Scientist: The binder covers an exposed strand edge and a neighbouring, largely hydrophobic patch on the Peptidase S24/S26A/S26B/S26C domain-containing protein from Hydrocarboniphaga effusa.

The target is MDDVGISAIDIDRQLVRFPSRTFVAQIEGESMIEAGLLDKDFVVAERESHCRHGDIVVALVDGSVTVKYLRDENGEVFLRPANKAHTDIRPKRELQILGLVVGSFRKMV

The starting 70-residue minibinder is SSSVILEVGLGANRELIEAFRELLEAFRKYREALRNGTNPEEYARKYNEALERFVELLREEFRKQLEEAQ

Computed backbone of the complex, before any changes:
């Protein structure tokens, strides 16, 4: 009987600590299924948080808002899906990190 | 995910923030019920009810923010 309702990087305190910096986003698609984020899941994100290599972020990249792993390799910053069927996104025009994903939630089955 | 289809700041919407905190509390109670073996199905149902309330408020706030951005 596994916990499938809320999946959080740090669930106890961080999700509502700064309401003015917190936003919720709903995702569509399968690019993060290997990180446990499914189609129609909600993610909780914090604006103005320091994001590091390996974090899951909400990002504006080349006009689209997406949720991906942040990668910082040899000074190159790009986005990586958690799905082998999808490819890395290397920004052509812009990359703006909108928030650090600190948790997710969905309906229990 | 290939895209984000909804994005809502909690901001100063007290009703939305309170509903989210209630959702987290309902989840915490569900986890406790699992560990204690005390009717986790009831607490999963209560979590889903809190989630439905939160999502309703979230979608309402999203719609308001879209209208204000016009």
């Amino acid at each position: 009987m596994d916990d499938v309702g809320i999946s959080a990087i740090d669930i106890d305190r961080q999700l509502v600590r700064f309401p003015s910096r917190t936003f919720v986003a709903q995702i569509e698609g399968e690019s993060m299924i290997e990180a446990g984020l499914l189609d129609k899941d909600f993610v909780v994100a914090e604006r103005e948080s320091h994001c590091r290599h390996g974090d899951i972020v909400v990002a504006l990249v080349d006009g689209s808002v997406t949720v991906k792993y942040l990668r910082d390799e040899n000074g190159e910053v790009f986005l990586r899906p958690a799905n082998k069927a999808h490819t890395d996104i290397r920004p052509k025009r812009e990359l703006q990190i909108l928030g650090l994903v600190v948790g997710s939630f969905r309906k229990m089955v | 995910s290939s895209s984000v289809i909804l994005e809502v700041g909690l901001g100063a919407n007290r009703e939305l923030i309170e509903a989210f905190r209630e959702l987290l509390e309902a989840f915490r109670k569900y986890r406790e019920a699992l560990r204690n073996g005390t009717n986790p199905e009831e607490y999963a149902r209560k979590y889903n009810e809190a989630l439905e309330r939160f999502v309703e408020l979230l979608r309402e706030e999203f719609r308001k923010q879209l209208e204000e951005a016009q």

How do they fit together?

Colleague: The binder's strand pairs with the target's along Thr22 to Glu28, while its two helices cover target Phe42 and Phe105 to Met108. All structures and outcomes here are computed predictions, plausible but untested by measurement.

Scientist: True or false: the binder edit Phe27Gly changes binding very little.

Colleague: True, as predicted. This first-helix position loses its packing against target Asp3, Gly5, Ile6 and Met108, so those contacts seem dispensable. The parent sequence, our best so far, changes only when a variant improves on it, so Phe27 stays.

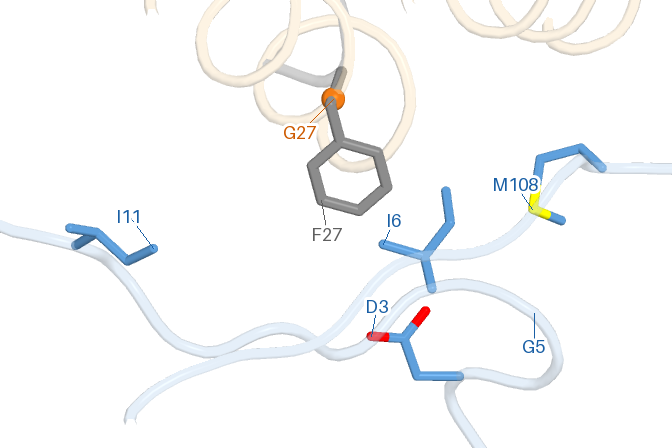
Phe27Gly near target Asp3, Ile6 and Met108, with the old side chain gray, the new residue orange and target residues blue. Dashes in these pictures mark polar contacts in a single prediction; a bond that most other predictions lack is treated as absent in the text.

Scientist: Does Leu58Val leave binding unchanged?

Colleague: No, predicted binding goes down. Leu58, in the binder's second helix, rests against target Val24 and Phe42. Valine makes no lasting contact, probably because it is too short.

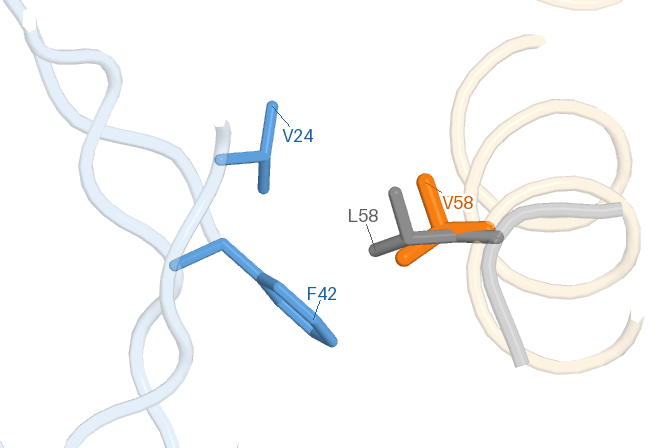
Leu58Val beside target Val24 and Phe42.

Scientist: Does Val4Gln cost us anything?

Colleague: Yes, a great deal of predicted binding. On the binder's strand, Val4 packs against target Val65 and Thr66 and forms a backbone hydrogen bond with Val65. Glutamine only grazes target Gln26 and Glu28, and binder Ile5 loses its backbone bond to Gln26. A long polar side chain apparently upsets the pairing.

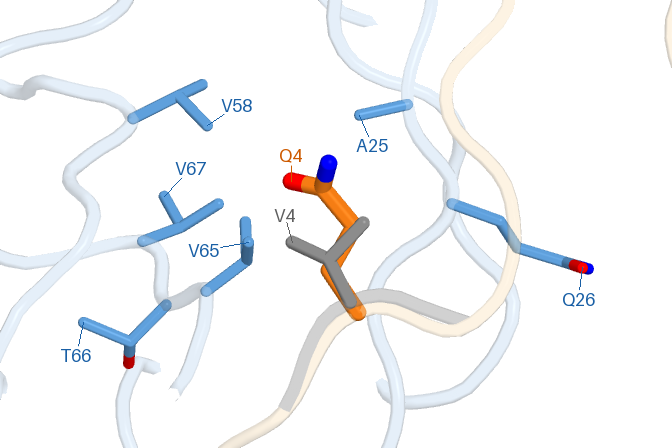
Val4Gln among target Gln26, Val65 and Thr66.

Scientist: Does Glu7Asp+Tyr30Phe strengthen or weaken the complex?

Colleague: It greatly weakens the modelled complex. Strand position 7 still touches target Phe23, and first-helix position 30 still touches target Met108. Binder Phe27 and Tyr47 lose target Ile6, but that hardly explains so large a drop, and neither edit can be singled out.

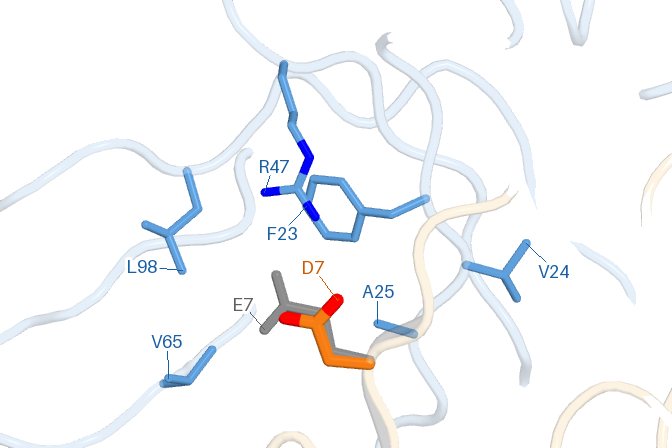
Glu7Asp near target Phe23, Ala25 and Arg47.

Scientist: True or false: Ser2Asp+Leu10Ser makes little difference.

Colleague: False; predicted binding deteriorates sharply. In the loops flanking the binder's strand, Ser2 hydrogen-bonds through its backbone to target Ser31 and Thr66, while Leu10 pairs with and packs against target Thr22. The variant cannot be placed reliably, so its contacts are unknown.

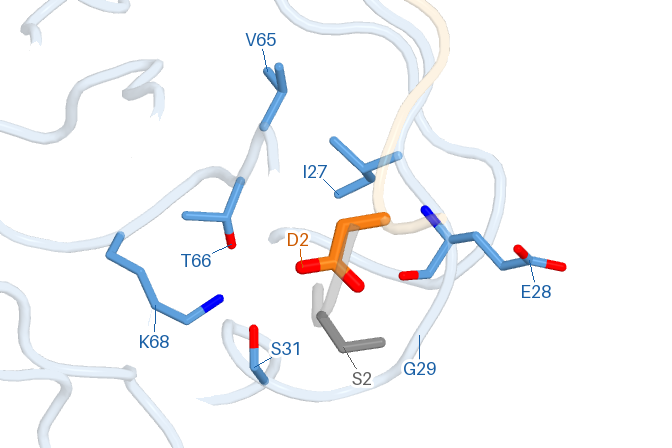
Ser2Asp, laid onto the parent sequence's pose, near target Glu28, Ser31 and Thr66.

Scientist: Is binding unchanged with Phe27Val+Arg59Met?

Colleague: No, it is predicted to fall. Valine trades the ring's contacts for target Phe105, and second-helix position 59 loses a glancing touch on target Gln26. Binder Gly11 also loses its backbone bond to target Pro19. Since glycine is tolerated at 27, losing the ring is an unlikely explanation.

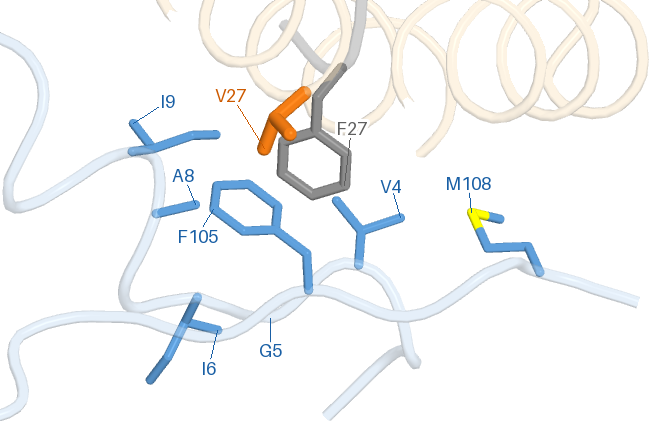
Phe27Val near target Ile6, Phe105 and Met108.

Scientist: Does Glu7Ile cost any binding?

Colleague: No, it gains predicted binding and becomes the parent sequence. Isoleucine keeps the contact with target Phe23 and adds Ala25. A branched hydrophobic residue probably suits both the strand and these nonpolar neighbours. Binder Ser2 also gains hydrogen bonds to the backbone of target Glu30 and Ser31.

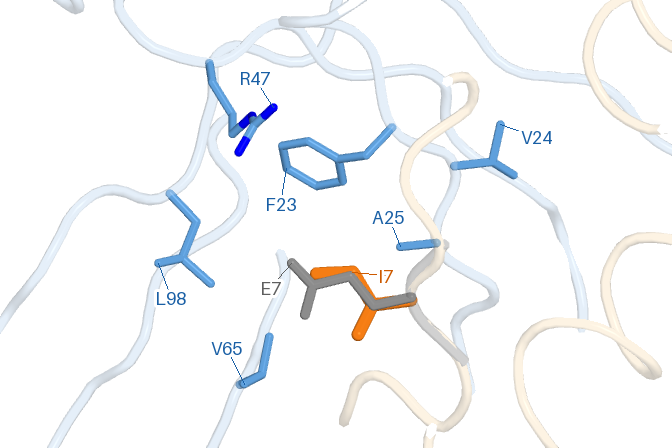
Glu7Ile near target Phe23, Ala25 and Leu98.

Scientist: Does Ser2Asn+Tyr47Pro make the complex stronger or weaker?

Colleague: Much weaker, in the prediction. Asparagine keeps most of serine's contacts and adds a hydrogen bond to target His86. In the second helix, proline still touches target Met108 but lacks tyrosine's bond to the backbone of target Arg106. Proline may also distort the helix, though either edit could contribute.

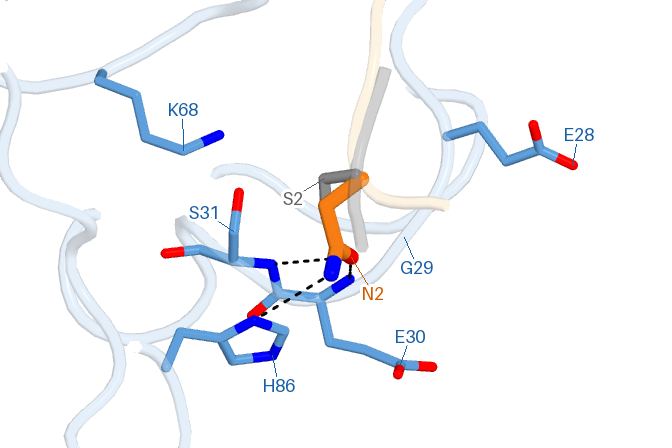
Ser2Asn near target Gly29, Ser31 and His86.

Scientist: True or false: Val4Ile+Arg21Trp hardly alters binding.

Colleague: False; computed binding deteriorates. Isoleucine still meets target Ala25 and Val65 but loses Thr66 and the backbone bond to Val65. First-helix position 21 has no stable contact before or after. Position 4 may have little spare room, but this pair cannot establish that.

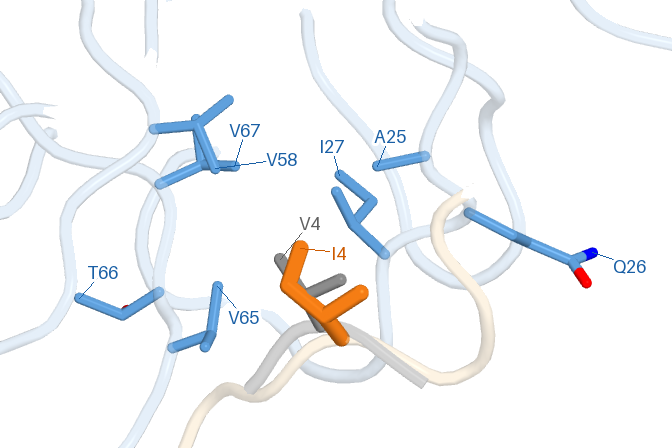
Val4Ile among target Ala25, Val65 and Thr66.

Scientist: Does Tyr47Phe+Glu52Asn leave binding as it is?

Colleague: No, predicted binding drops steeply. Phenylalanine still touches target Met108 but has no hydroxyl to bond with the backbone of target Arg106. Second-helix position 52 makes no persistent contact either way. That suggests the hydroxyl matters, although the lost charge could too.

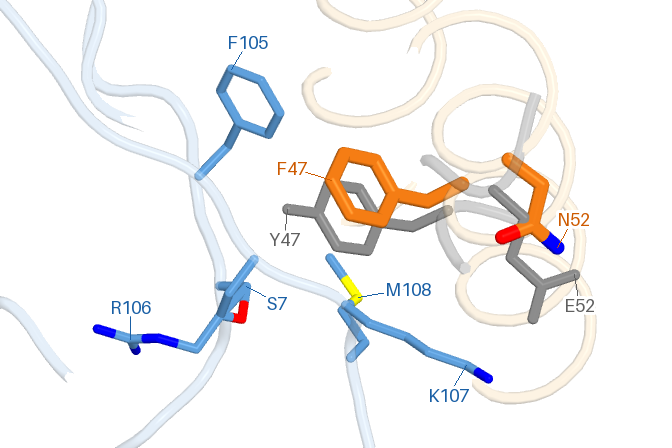
Tyr47Phe+Glu52Asn near target Arg106, Lys107 and Met108.

Scientist: Is there a cost to Leu23Ile?

Colleague: No cost; modelled binding holds. This first-helix residue leaves target Phe105 and merely brushes target Ile6, while binder Phe20 picks up target Leu15 and Phe105, perhaps compensating. The edit is not carried forward.

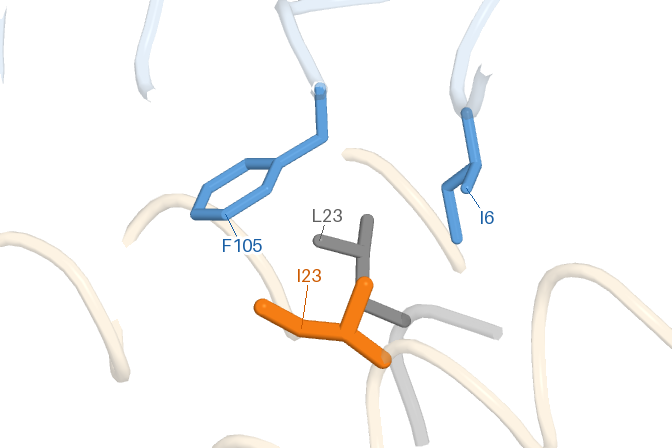
Leu23Ile near target Ile6 and Phe105.

Scientist: Does Ile17Val+Asn48Gln strengthen or weaken the complex?

Colleague: It is expected to weaken it greatly. Valine, in the first helix, gains a contact with target Pro19. In the second, glutamine still touches target Met108 but loses asparagine's bond to that residue's backbone and its packing against target Lys107. Binder Tyr47 loses its hydrogen bond too. The longer amide may fit poorly, though its effect is not isolated.

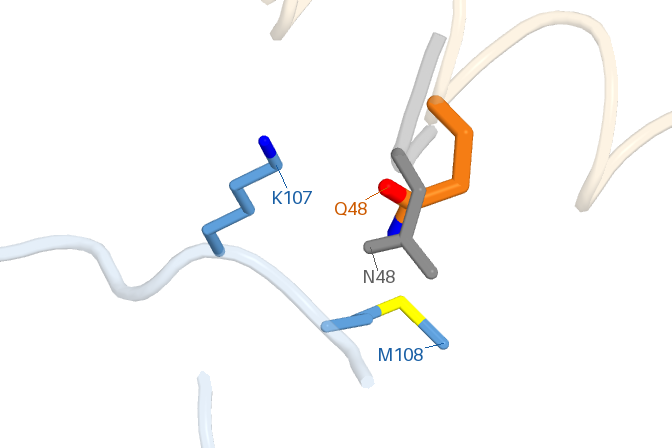
Asn48Gln beside target Lys107 and Met108.

Scientist: True or false: Leu10Phe changes binding very little.

Colleague: True, by prediction. This loop residue keeps its backbone bond to target Thr22 and its packing against Thr22 and Val24, and the ring also reaches target Val16 and Pro19. The added contact brings no clear benefit, so leucine stays.

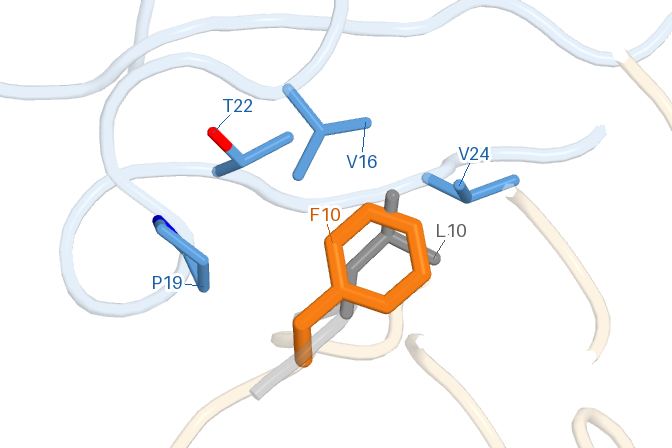
Leu10Phe among target Val16, Pro19, Thr22 and Val24.

Scientist: Does Arg21Tyr+Glu52Ile leave binding unchanged?

Colleague: No, predicted binding goes down. Neither original residue holds a steady contact in the parent sequence. Tyrosine packs against target Val16 and bonds to its backbone, while isoleucine gains nothing. These contacts don't explain the decline.

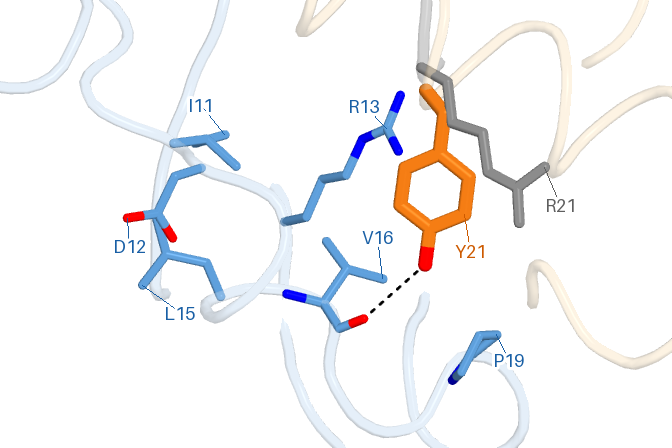
Arg21Tyr near target Leu15, Val16 and Pro19.

Scientist: Does Leu6Met+Leu51Tyr cost us anything?

Colleague: No, predicted binding improves, and both edits join the parent sequence. Methionine keeps the strand's backbone bond to target Gln26 and adds packing against Gln26 and Phe42. Tyrosine, in the second helix, keeps target Phe105, Arg106 and Lys107 and also reaches Phe42. Covering that ring more fully may explain the gain, but neither edit earns the credit alone.

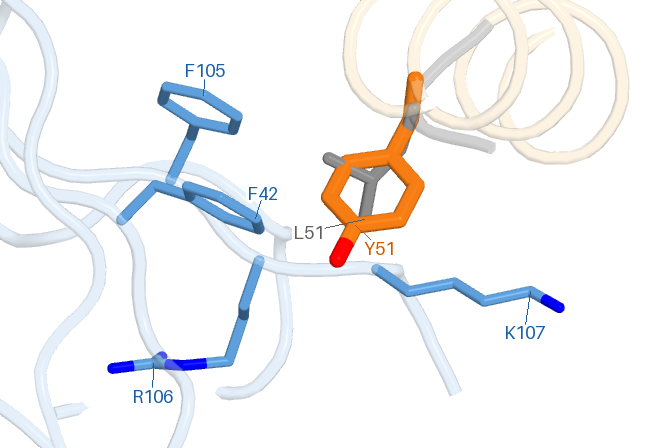
Leu51Tyr among target Phe42, Phe105, Arg106 and Lys107.

Scientist: Does Ser3His+Ile5Leu tighten or loosen the complex?

Colleague: Neither, as modelled. These strand positions keep their backbone bonds to target Glu28 and Gln26, respectively, which may explain the tolerance. Leucine adds target Lys40, while binder Ser2 and Val4 lose some packing. Neither edit is kept.

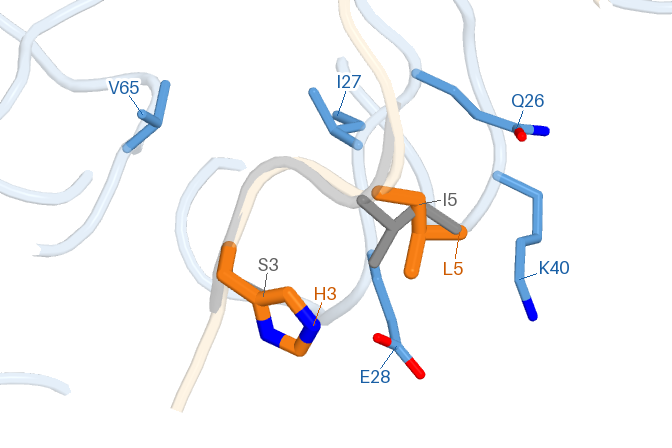
Ser3His+Ile5Leu near target Gln26, Glu28 and Lys40.

Scientist: True or false: Arg31Glu has little effect on binding.

Colleague: True; predicted binding is about the same. Neither residue at this first-helix position steadily engages the target, which probably explains why reversing the charge matters little. The parent sequence stands.

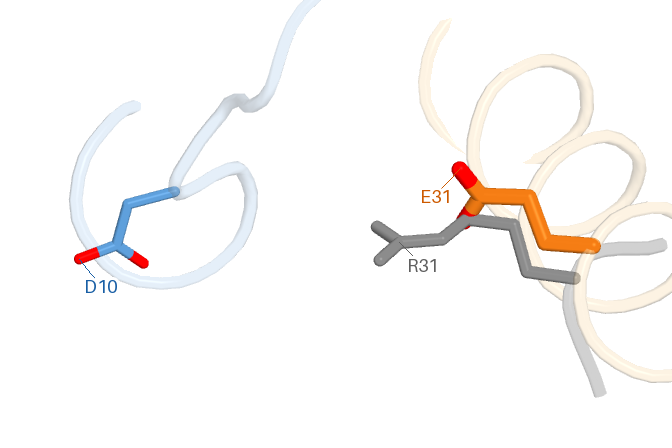
Arg31Glu with target Asp10.

Scientist: Which design comes out best?

Colleague: The one carrying Leu6Met+Glu7Ile+Leu51Tyr, which is predicted to bind far better than the start, with a confidently modelled interface.

Its sequence is SSSVIMIVGLGANRELIEAFRELLEAFRKYREALRNGTNPEEYARKYNEAYERFVELLREEFRKQLEEAQ

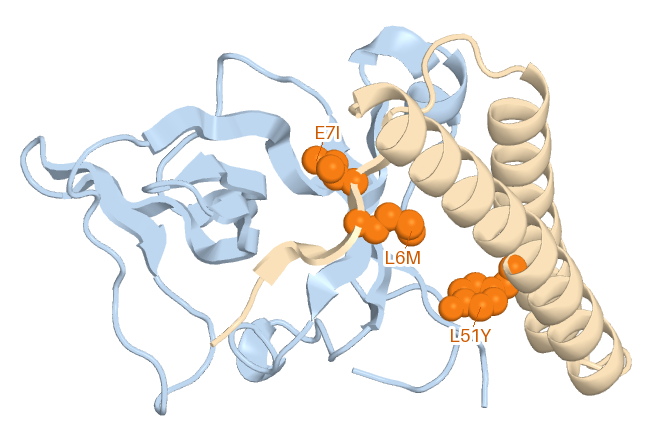
The whole final complex, with the target pale blue, the binder pale orange and the side chains that differ from the start as orange spheres.

Scientist: So what does this target want from a binder?

Colleague: The predictions favor a strand paired along target Thr22 to Glu28, with a compact valine at binder position 4 and a hydrophobic isoleucine at 7. Around target Phe42, they favor binder Met6 and Tyr51 together, plus the reach of Leu58. They also favor keeping binder Tyr47 and Asn48, which hydrogen-bond to the backbone of target Arg106 and Met108, though that evidence comes from paired edits.

Binder positions 3, 5, 10, 23, 27 and 31 each tolerate at least one substitution without predicted gain. The changes to avoid appear to be a long polar residue at 4, a shorter one at 58, and anything that breaks the strand pairing or the hydrogen bonds from 47 and 48.